# Designing a minibinder against YdeE

The target is the putative transcriptional regulator YdeE.

Target sequence: MTIQQHSGFYVVGVAARTDNTAERNGKGKIGEIWHRLLRDNLAAKIPNKLGIDLIAVYTDYEKDHSGQYTYLLGLPVSSIHNVPAKFVAKHIPGGRYAVVTSNRGPVTKVVPETWQRIWSMSVAELGGTRSFRADYEVYDQRSADPEKAQIEVYVGLR

Starting binder sequence: GYSPDDAFILAALALEAAQDLLEVYRAMPPEQLRERLEIKRRGRRRLARRRREADDGDDGSGGFDFDHIDEIFADHIAELEALLRQ

Here is the predicted structure of the unmutated complex.
């Protein structure tokens, strides 16, 4: 786990309002969002792409991890101008982020396990107090094989 | 939280759709192309198994567009095969 500071950027994709209770109880939106992105080939249609890494964003927190939030799945972009109405744009604020790297393994196991680790970390272990402005997961080439995936989770700090 | 079956299939397919836009394959060396081809073929086989399970039972996979997702796999596989023949 490391601390990074970076300037802000935008992610454009498809989004839904959800919460962790709904996601655990089979009433979630995250799986539907991944399915929509792929089925409609939406990633190819996002304008102004800065790269090909898929970004999953948790933002617009009602309160903390126990409340509602917006989940967005998309790509980083250089501009939000001329974004089609079917897409949503979200800002990842500039600032400090705790970068927590997953173990390598099946993506359906390592991503939830990494969040469990984050939730169990003290402020000292994480390197700061969570801001709950934006958190994100980066799906780069290390995640190309979903059976042997590794992803990085960026946790926003105050 | 993902459902294990749906989440695994969707994660594999979404990562391929976002990271491996068809034009990016043209820049890859042959060993990477072969690795991606194996990943796509495995994903397509899993999609076929998942489809049979959905047809045989009511497992809550309603709304998943198996035909369209299979088409996407087929397109990626065809491009990878063509590049490896060069």
């Amino acid at each position: 786990m490391t601390i990074q500071q970076h300037s802000g950027f935008y992610v454009v994709g498809v989004a839904a309002r959800t919460d962790n209770t709904a996601e655990r109880n089979g009433k979630g939106k995250i799986g539907e969002i991944w399915h929509r992105l792929l089925r409609d080939n939406l990633a190819a249609k996002i304008p102004n792409k800065l790269g090909i890494d898929l970004i999953a964003v948790y933002t617009d927190y009602e309160k903390d991890h126990s409340g509602q939030y917006t989940y967005l799945l998309g790509l980083p972009v250089s501009s939000i101008h001329n974004v089609p109405a079917k897409f949503v744009a979200k800002h990842i604020p500039g600032g400090r982020y705790a970068v927590v790297t997953s173990n390598r393994g099946p993506v359906t196991k390592v991503v939830p396990e990494t969040w469990q680790r984050i939730w169990s970390m003290s402020v000292a272990e994480l390197g700061g107090t969570r801001s709950f402005r934006a958190d994100y997961e980066v799906y780069d080439q290390r995640s190309a094989d979903p059976e042997k995936a590794q992803i990085e989770v960026y946790v926003g700090l105050r | 939280g993902y459902s294990p079956d749906d989440a695994f299939i969707l994660a594999a397919l979404a990562l391929e759709a976002a990271q491996d836009l068809l034009e990016v394959y043209r820049a890859m060396p042959p060993e990477q192309l072969r690795e991606r081809l194996e990943i796509k073929r495995r994903g397509r086989r899993r999609l076929a198994r998942r489809r049979r399970e959905a047809d045989d039972g009511d497992d809550g996979s309603g709304g998943f567009d198996f035909d369209h997702i299979d088409e996407i796999f087929a397109d990626h596989i065809a491009e990878l095969e063509a590049l490896l023949r060069q």

All structures and outcomes described here come from computational prediction and may not match real binding.

## Alanine 12 to isoleucine, alanine 17 to leucine, arginine 42 to glutamate

How do these mutations in the binder's first and third helices affect the starting design?

Result: The variant scores far below it and has no reliable docked position. In the starting design, Ala12 sits against target Pro146, Ala17 grazes target Leu38 and Ala43, and Arg42 forms salt bridges with target Asp145 and Glu147. Larger side chains may crowd the interface, and glutamate could repel those acids, but the effects cannot be separated. The starting design remains the current lead.

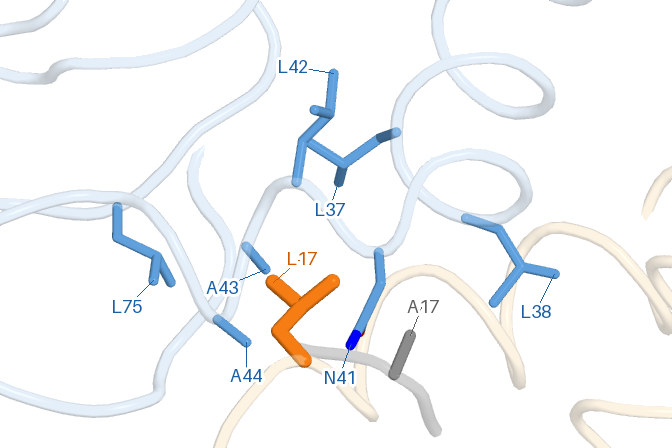
Alanine 17 to leucine, overlaid on the earlier pose near target Leu38, Ala43 and Leu75, with the old side chain gray, the new one orange and target residues blue. Only one of the repeated predictions is pictured each time, with dashes for its possible hydrogen bonds; only those that persist from model to model count as bonds in the text.

## Leucine 13 to valine

What does a shorter hydrophobic side chain do here in the first helix?

Result: The predicted loss is large, and the binder's placement becomes uncertain. Leu13 rests against target Leu38. Valine has less reach and suits helices less well, and either could explain the loss.

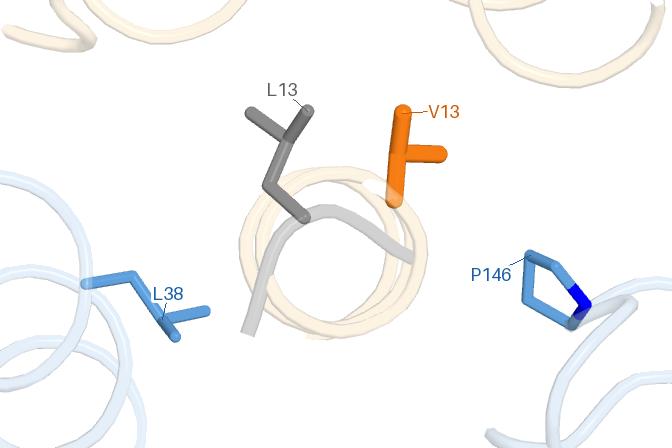
Leucine 13 to valine, with target Leu38 and Pro146.

## Phenylalanine 8 to methionine, isoleucine 72 to glutamine, glutamate 79 to isoleucine

What follows from changing the first and fourth helices together?

Result: Predicted binding is greatly improved, and this variant becomes the current lead. Met8 keeps phenylalanine's contacts with target Thr108, Pro146 and Glu147, and binder Ala11 now meets Pro146. Gln72 only brushes target Arg39, against which isoleucine packs, and position 79 has no lasting contact either way.

The binder also loses Arg42's salt bridge to Glu147 and His68's hydrogen bond to the Arg39 backbone. Flexible methionine may fit better than a rigid ring, but no single mutation can be credited.

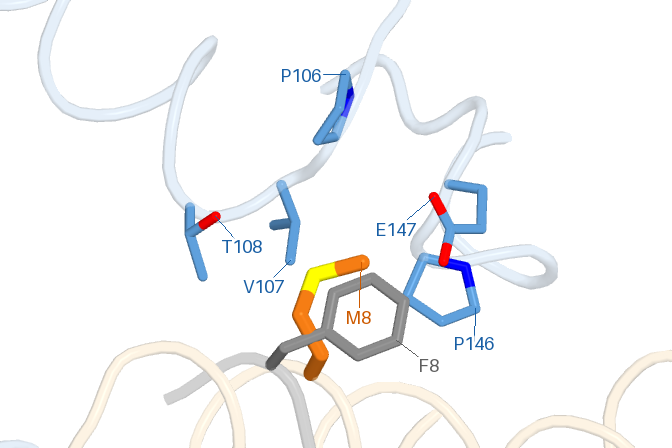
Phenylalanine 8 to methionine, with target Pro106, Thr108, Pro146 and Glu147.

## Alanine 7 to glycine, leucine 10 to valine, phenylalanine 64 to arginine

How does the binder respond to smaller first-helix residues and a new charge in a loop?

Result: It scores far below the current lead. Gly7 still grazes target Thr108 and Val10 still meets target Trp34, His35 and Leu38, but Arg64 gives up most of phenylalanine's contact with His35. Binder Asp65 and Ile69 also lose His35, and Ala11 loses target Pro146. Poorer coverage of His35 and a less stable first helix are both plausible causes.

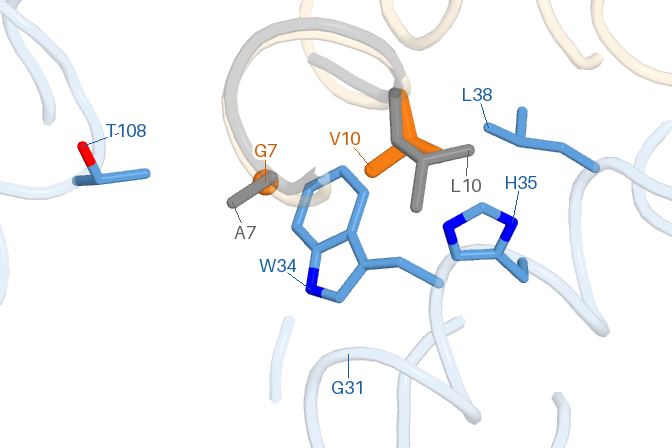
Leucine 10 to valine and alanine 7 to glycine, with target Trp34, His35, Leu38 and Thr108.

## Methionine 8 to isoleucine

What happens when this first-helix side chain becomes branched?

Result: Predicted binding is reduced. Ile8 keeps target Thr108 and Pro146 but no longer reaches Glu147, although binder Arg42 regains its salt bridge there. Methionine's length and flexibility probably suit this surface better, so it stays.

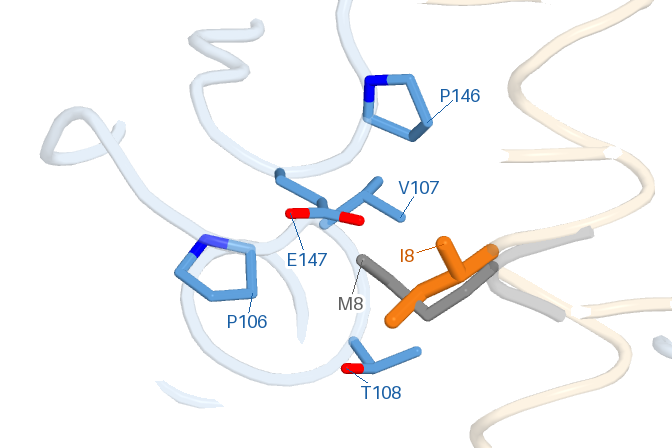
Methionine 8 to isoleucine, with target Thr108, Pro146 and Glu147.

## Arginine 46 to leucine

What is the effect of removing this charge from the third helix?

Result: The mutation is expected to hurt. Arg46 forms a salt bridge with target Glu147, whereas leucine makes no lasting contact with the target. The missing charge pair is the likely cause, and arginine is retained.

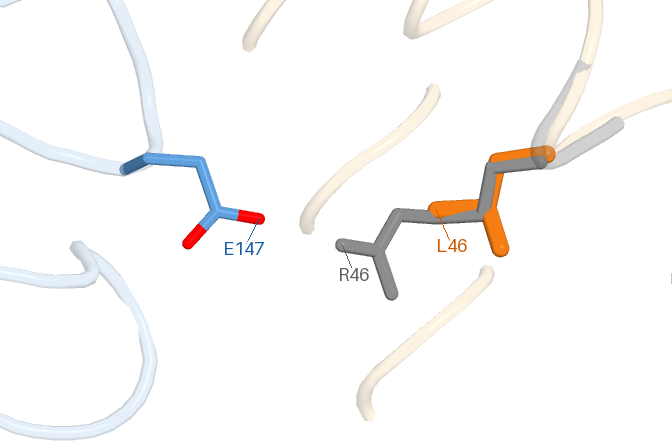
Arginine 46 to leucine, with target Glu147.

## Leucine 15 to valine

How does a shorter side chain fare at this first-helix position?

Result: The variant is predicted to bind more tightly and becomes the current lead. Leu15 lies against target Asp140, Gln141 and Ala144, while valine keeps only Ala144. Binder Ala11 also loses target Pro146. The gain therefore comes with less contact, perhaps because leucine's hydrophobic bulk fits poorly beside the polar Asp140 and Gln141.

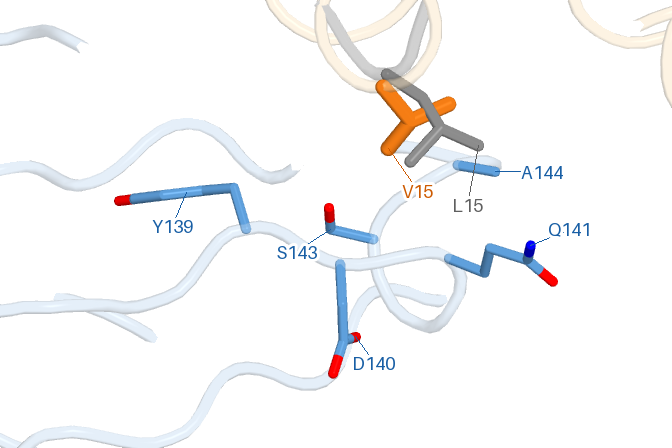
Leucine 15 to valine, with target Asp140, Gln141 and Ala144.

## Lysine 40 to alanine

What does trimming this third-helix side chain do?

Result: Predicted binding is sharply reduced, with no dependable placement on the target. Lys40 has no persistent target contact, so the contacts do not explain this. It may support the binder's own fold.

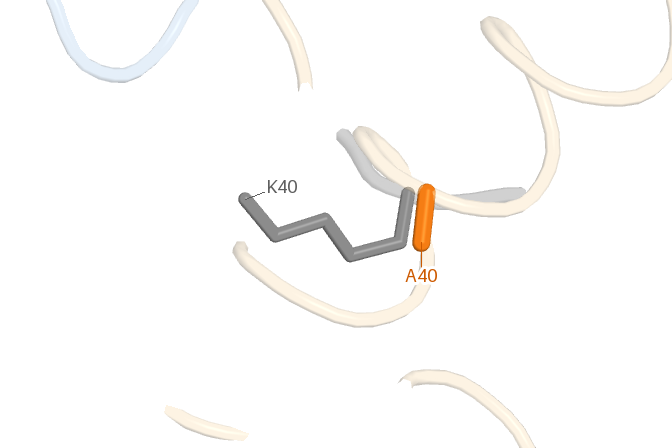
Lysine 40 to alanine, with no target residue near enough to show.

## Alanine 17 to serine, aspartate 58 to glycine, aspartate 75 to glutamate

How do these mutations in the first helix, a loop and the fourth helix combine?

Result: Predicted binding is essentially unchanged, and the current lead stays. Like alanine, Ser17 lightly touches target Leu38, Ala43, Ala44 and Leu54, and it also brushes Asn41. Positions 58 and 75 of the binder have no lasting target contact. Binder Ala11 gains target Pro146 while Ala14 loses target Trp34.

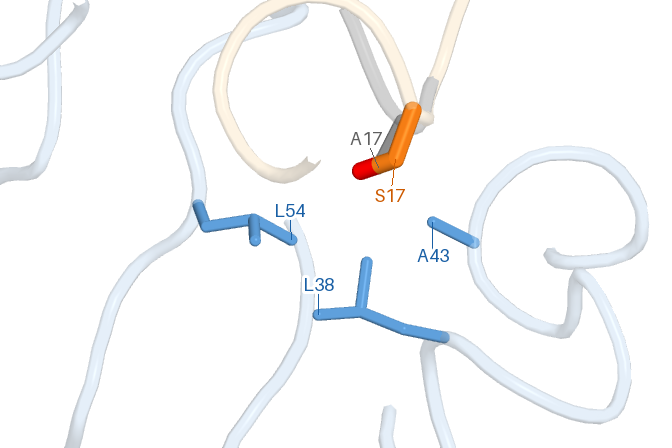
Alanine 17 to serine, with target Leu38, Ala43 and Leu54.

## Alanine 17 to serine, glutamate 53 to arginine, histidine 68 to valine

What if the serine accompanies mutations in the third and fourth helices?

Result: The variant scores about level with the current lead and is not kept. Ser17 retains alanine's light contacts, Arg53 stays off the target, and binder Val15 picks up target Gln141. Val68 rests on target Arg39 as histidine does, suggesting that this contact does not need a ring.

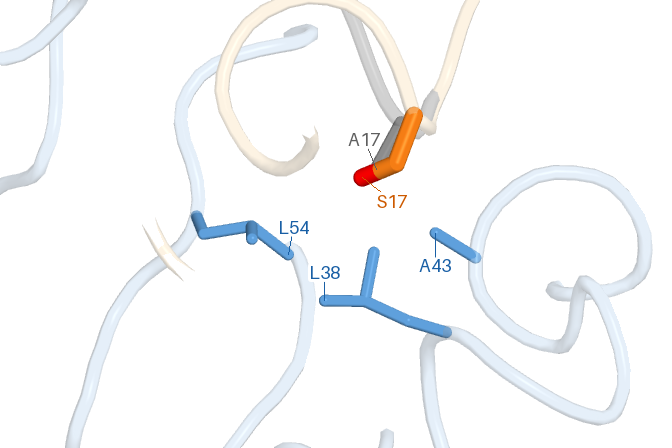
Alanine 17 to serine, beside target Leu38, Ala43 and Leu54.

## Alanine 17 to serine

What does the serine do alone?

Result: There is no clear predicted gain or loss, and alanine stays. Serine again grazes the same target residues, plus Asn41. Its small hydroxyl group seems to fit without adding a useful interaction.

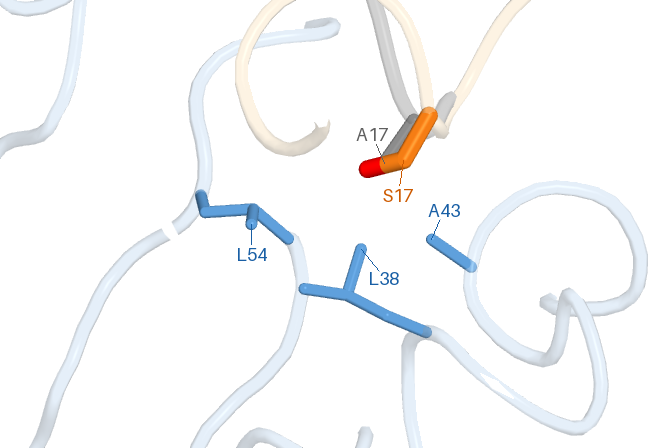
Alanine 17 to serine, near target Leu38, Ala43 and Leu54.

## Glycine 57 to serine

How does adding a side chain to this binder loop affect the prediction?

Result: The variant scores about the same as the current lead and is set aside. Neither residue makes lasting contact with the target, and the loop apparently tolerates both.

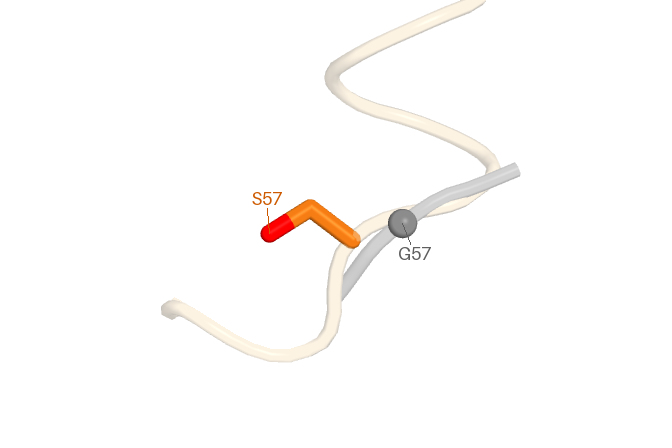
Glycine 57 to serine, with no target residue near enough to show.

## Tyrosine 2 to phenylalanine, isoleucine 39 to threonine, glutamine 72 to isoleucine

What comes of changing polarity near the binder's N-terminus and in its third and fourth helices?

Result: Predicted binding barely moves, so the current lead stands. Phe2 still covers target Gly31, Glu32 and His35 but loses tyrosine's hydrogen bond to His35. Thr39 loosens the contact with target Ala144 and Asp145. Gln72, which in the current lead hydrogen-bonds to the backbone of target Leu38, gives way to an isoleucine resting on target Arg39, and binder Leu13 gains Leu38. New packing may offset the lost bonds.

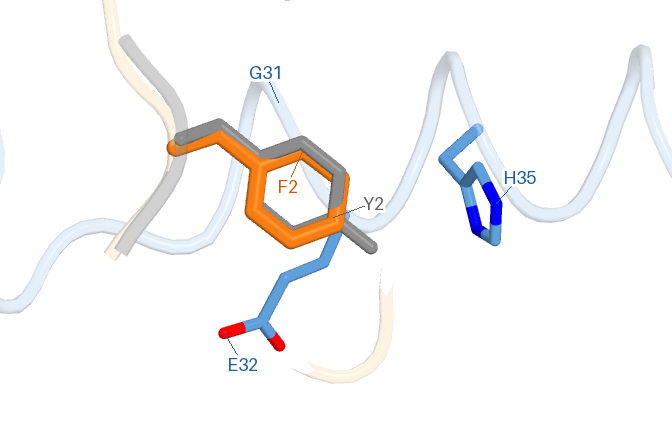
Tyrosine 2 to phenylalanine, with target Gly31, Glu32 and His35.

## Histidine 76 to lysine

What does a lysine do here in the fourth helix?

Result: The variant is predicted to bind more weakly. Neither side chain holds a target contact, so the effect is probably indirect. Binder Gln72 loses its hydrogen bond to target Leu38, while Leu13 gains contact with Leu38 and Ala18 with target Lys49. These shifts do not settle the cause.

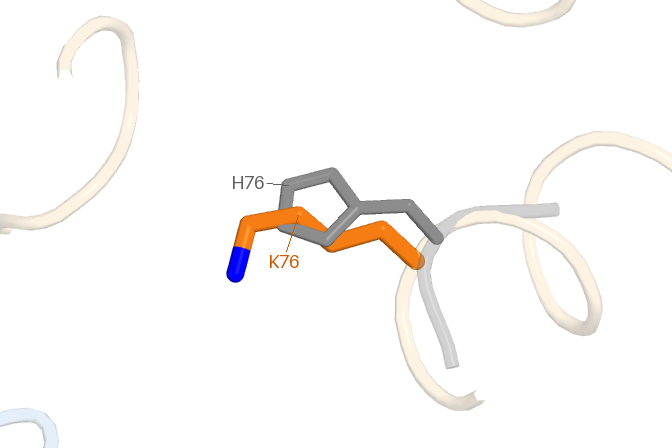
Histidine 76 to lysine, with no target residue near enough to show.

## Arginine 36 to tyrosine, glycine 63 to serine, aspartate 65 to valine

How does this combination in the third helix and the following loop fare?

Result: It brings a large predicted loss. Asp65 forms a salt bridge with target Arg39 and a backbone hydrogen bond to target His35, whereas valine merely rests on His35. Ser63 loses glycine's light touch on His35, binder His68 loses Arg39, and binder Ala18 loses target Ile52. Tyr36 packs more firmly than arginine on target Ala144, and binder Val15 gains target Asp140 and Gln141. Losing Asp65's polar interactions is a plausible cause, though it is not isolated.

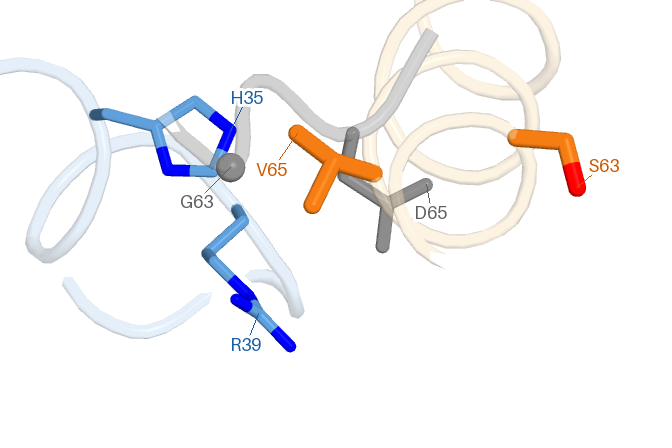
Aspartate 65 to valine and glycine 63 to serine, with target His35 and Arg39.

## Alanine 12 to isoleucine, arginine 36 to tyrosine, histidine 68 to tryptophan

What happens with these substitutions across the first, third and fourth helices?

Result: The variant scores far below the current lead and cannot be placed reliably. In the current lead, Ala12 meets target Pro146, Arg36 grazes target Gln141 and Ala144, and His68 lies on target Arg39. Crowding is possible. Ile12 and Tyr36 each appear in another large predicted loss, but neither is tested alone.

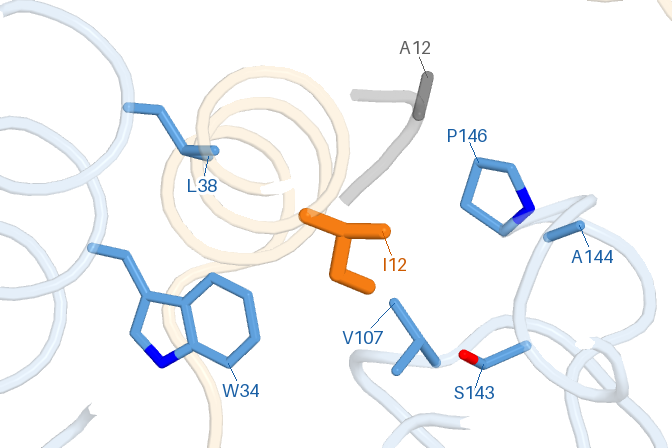
Alanine 12 to isoleucine, overlaid on the earlier pose near target Trp34, Leu38 and Pro146.

## The final design

The best design overall carries Met8, Val15, Gln72 and Ile79. It scores far above the start, and its interface is predicted with confidence.

Final binder sequence: GYSPDDAMILAALAVEAAQDLLEVYRAMPPEQLRERLEIKRRGRRRLARRRREADDGDDGSGGFDFDHIDEQFADHIAILEALLRQ

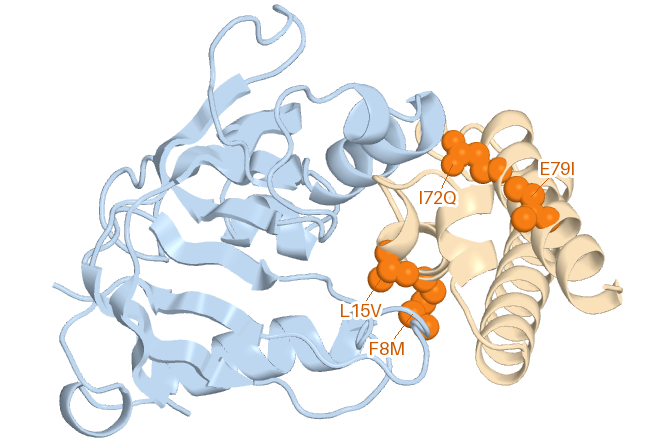
The final complex, with the target pale blue, the binder pale orange and side chains that differ from the start as orange spheres.

## What YdeE wants from a binder

The predictions favor a hydrophobic first helix with carefully sized side chains. Binder Leu10 and Ala14 cover target Trp34, and Ala12 sits against target Pro146. Long, flexible Met8 is preferred to isoleucine near target Pro146 and Glu147, and compact Val15 to leucine beside target Ala144. Position 13 favors leucine over valine, while position 17 accepts alanine or serine.

The predictions also favor complementary charges. Binder Arg42 and Arg46 pair with target Asp145 and Glu147, and binder Asp65 pairs with target Arg39. Binder Tyr2, Phe64 and Ile69 surround target His35. Of the charged positions, only Arg46 is tested alone.

Avoid shortening Leu13 or neutralizing Arg46, and be cautious about enlarging Ala12 or replacing Phe64 or Asp65, although that evidence comes from combined mutations. Keep binder Lys40 and His76 too, since the substitutions tried there reduce predicted binding even though neither residue makes lasting contact with the target.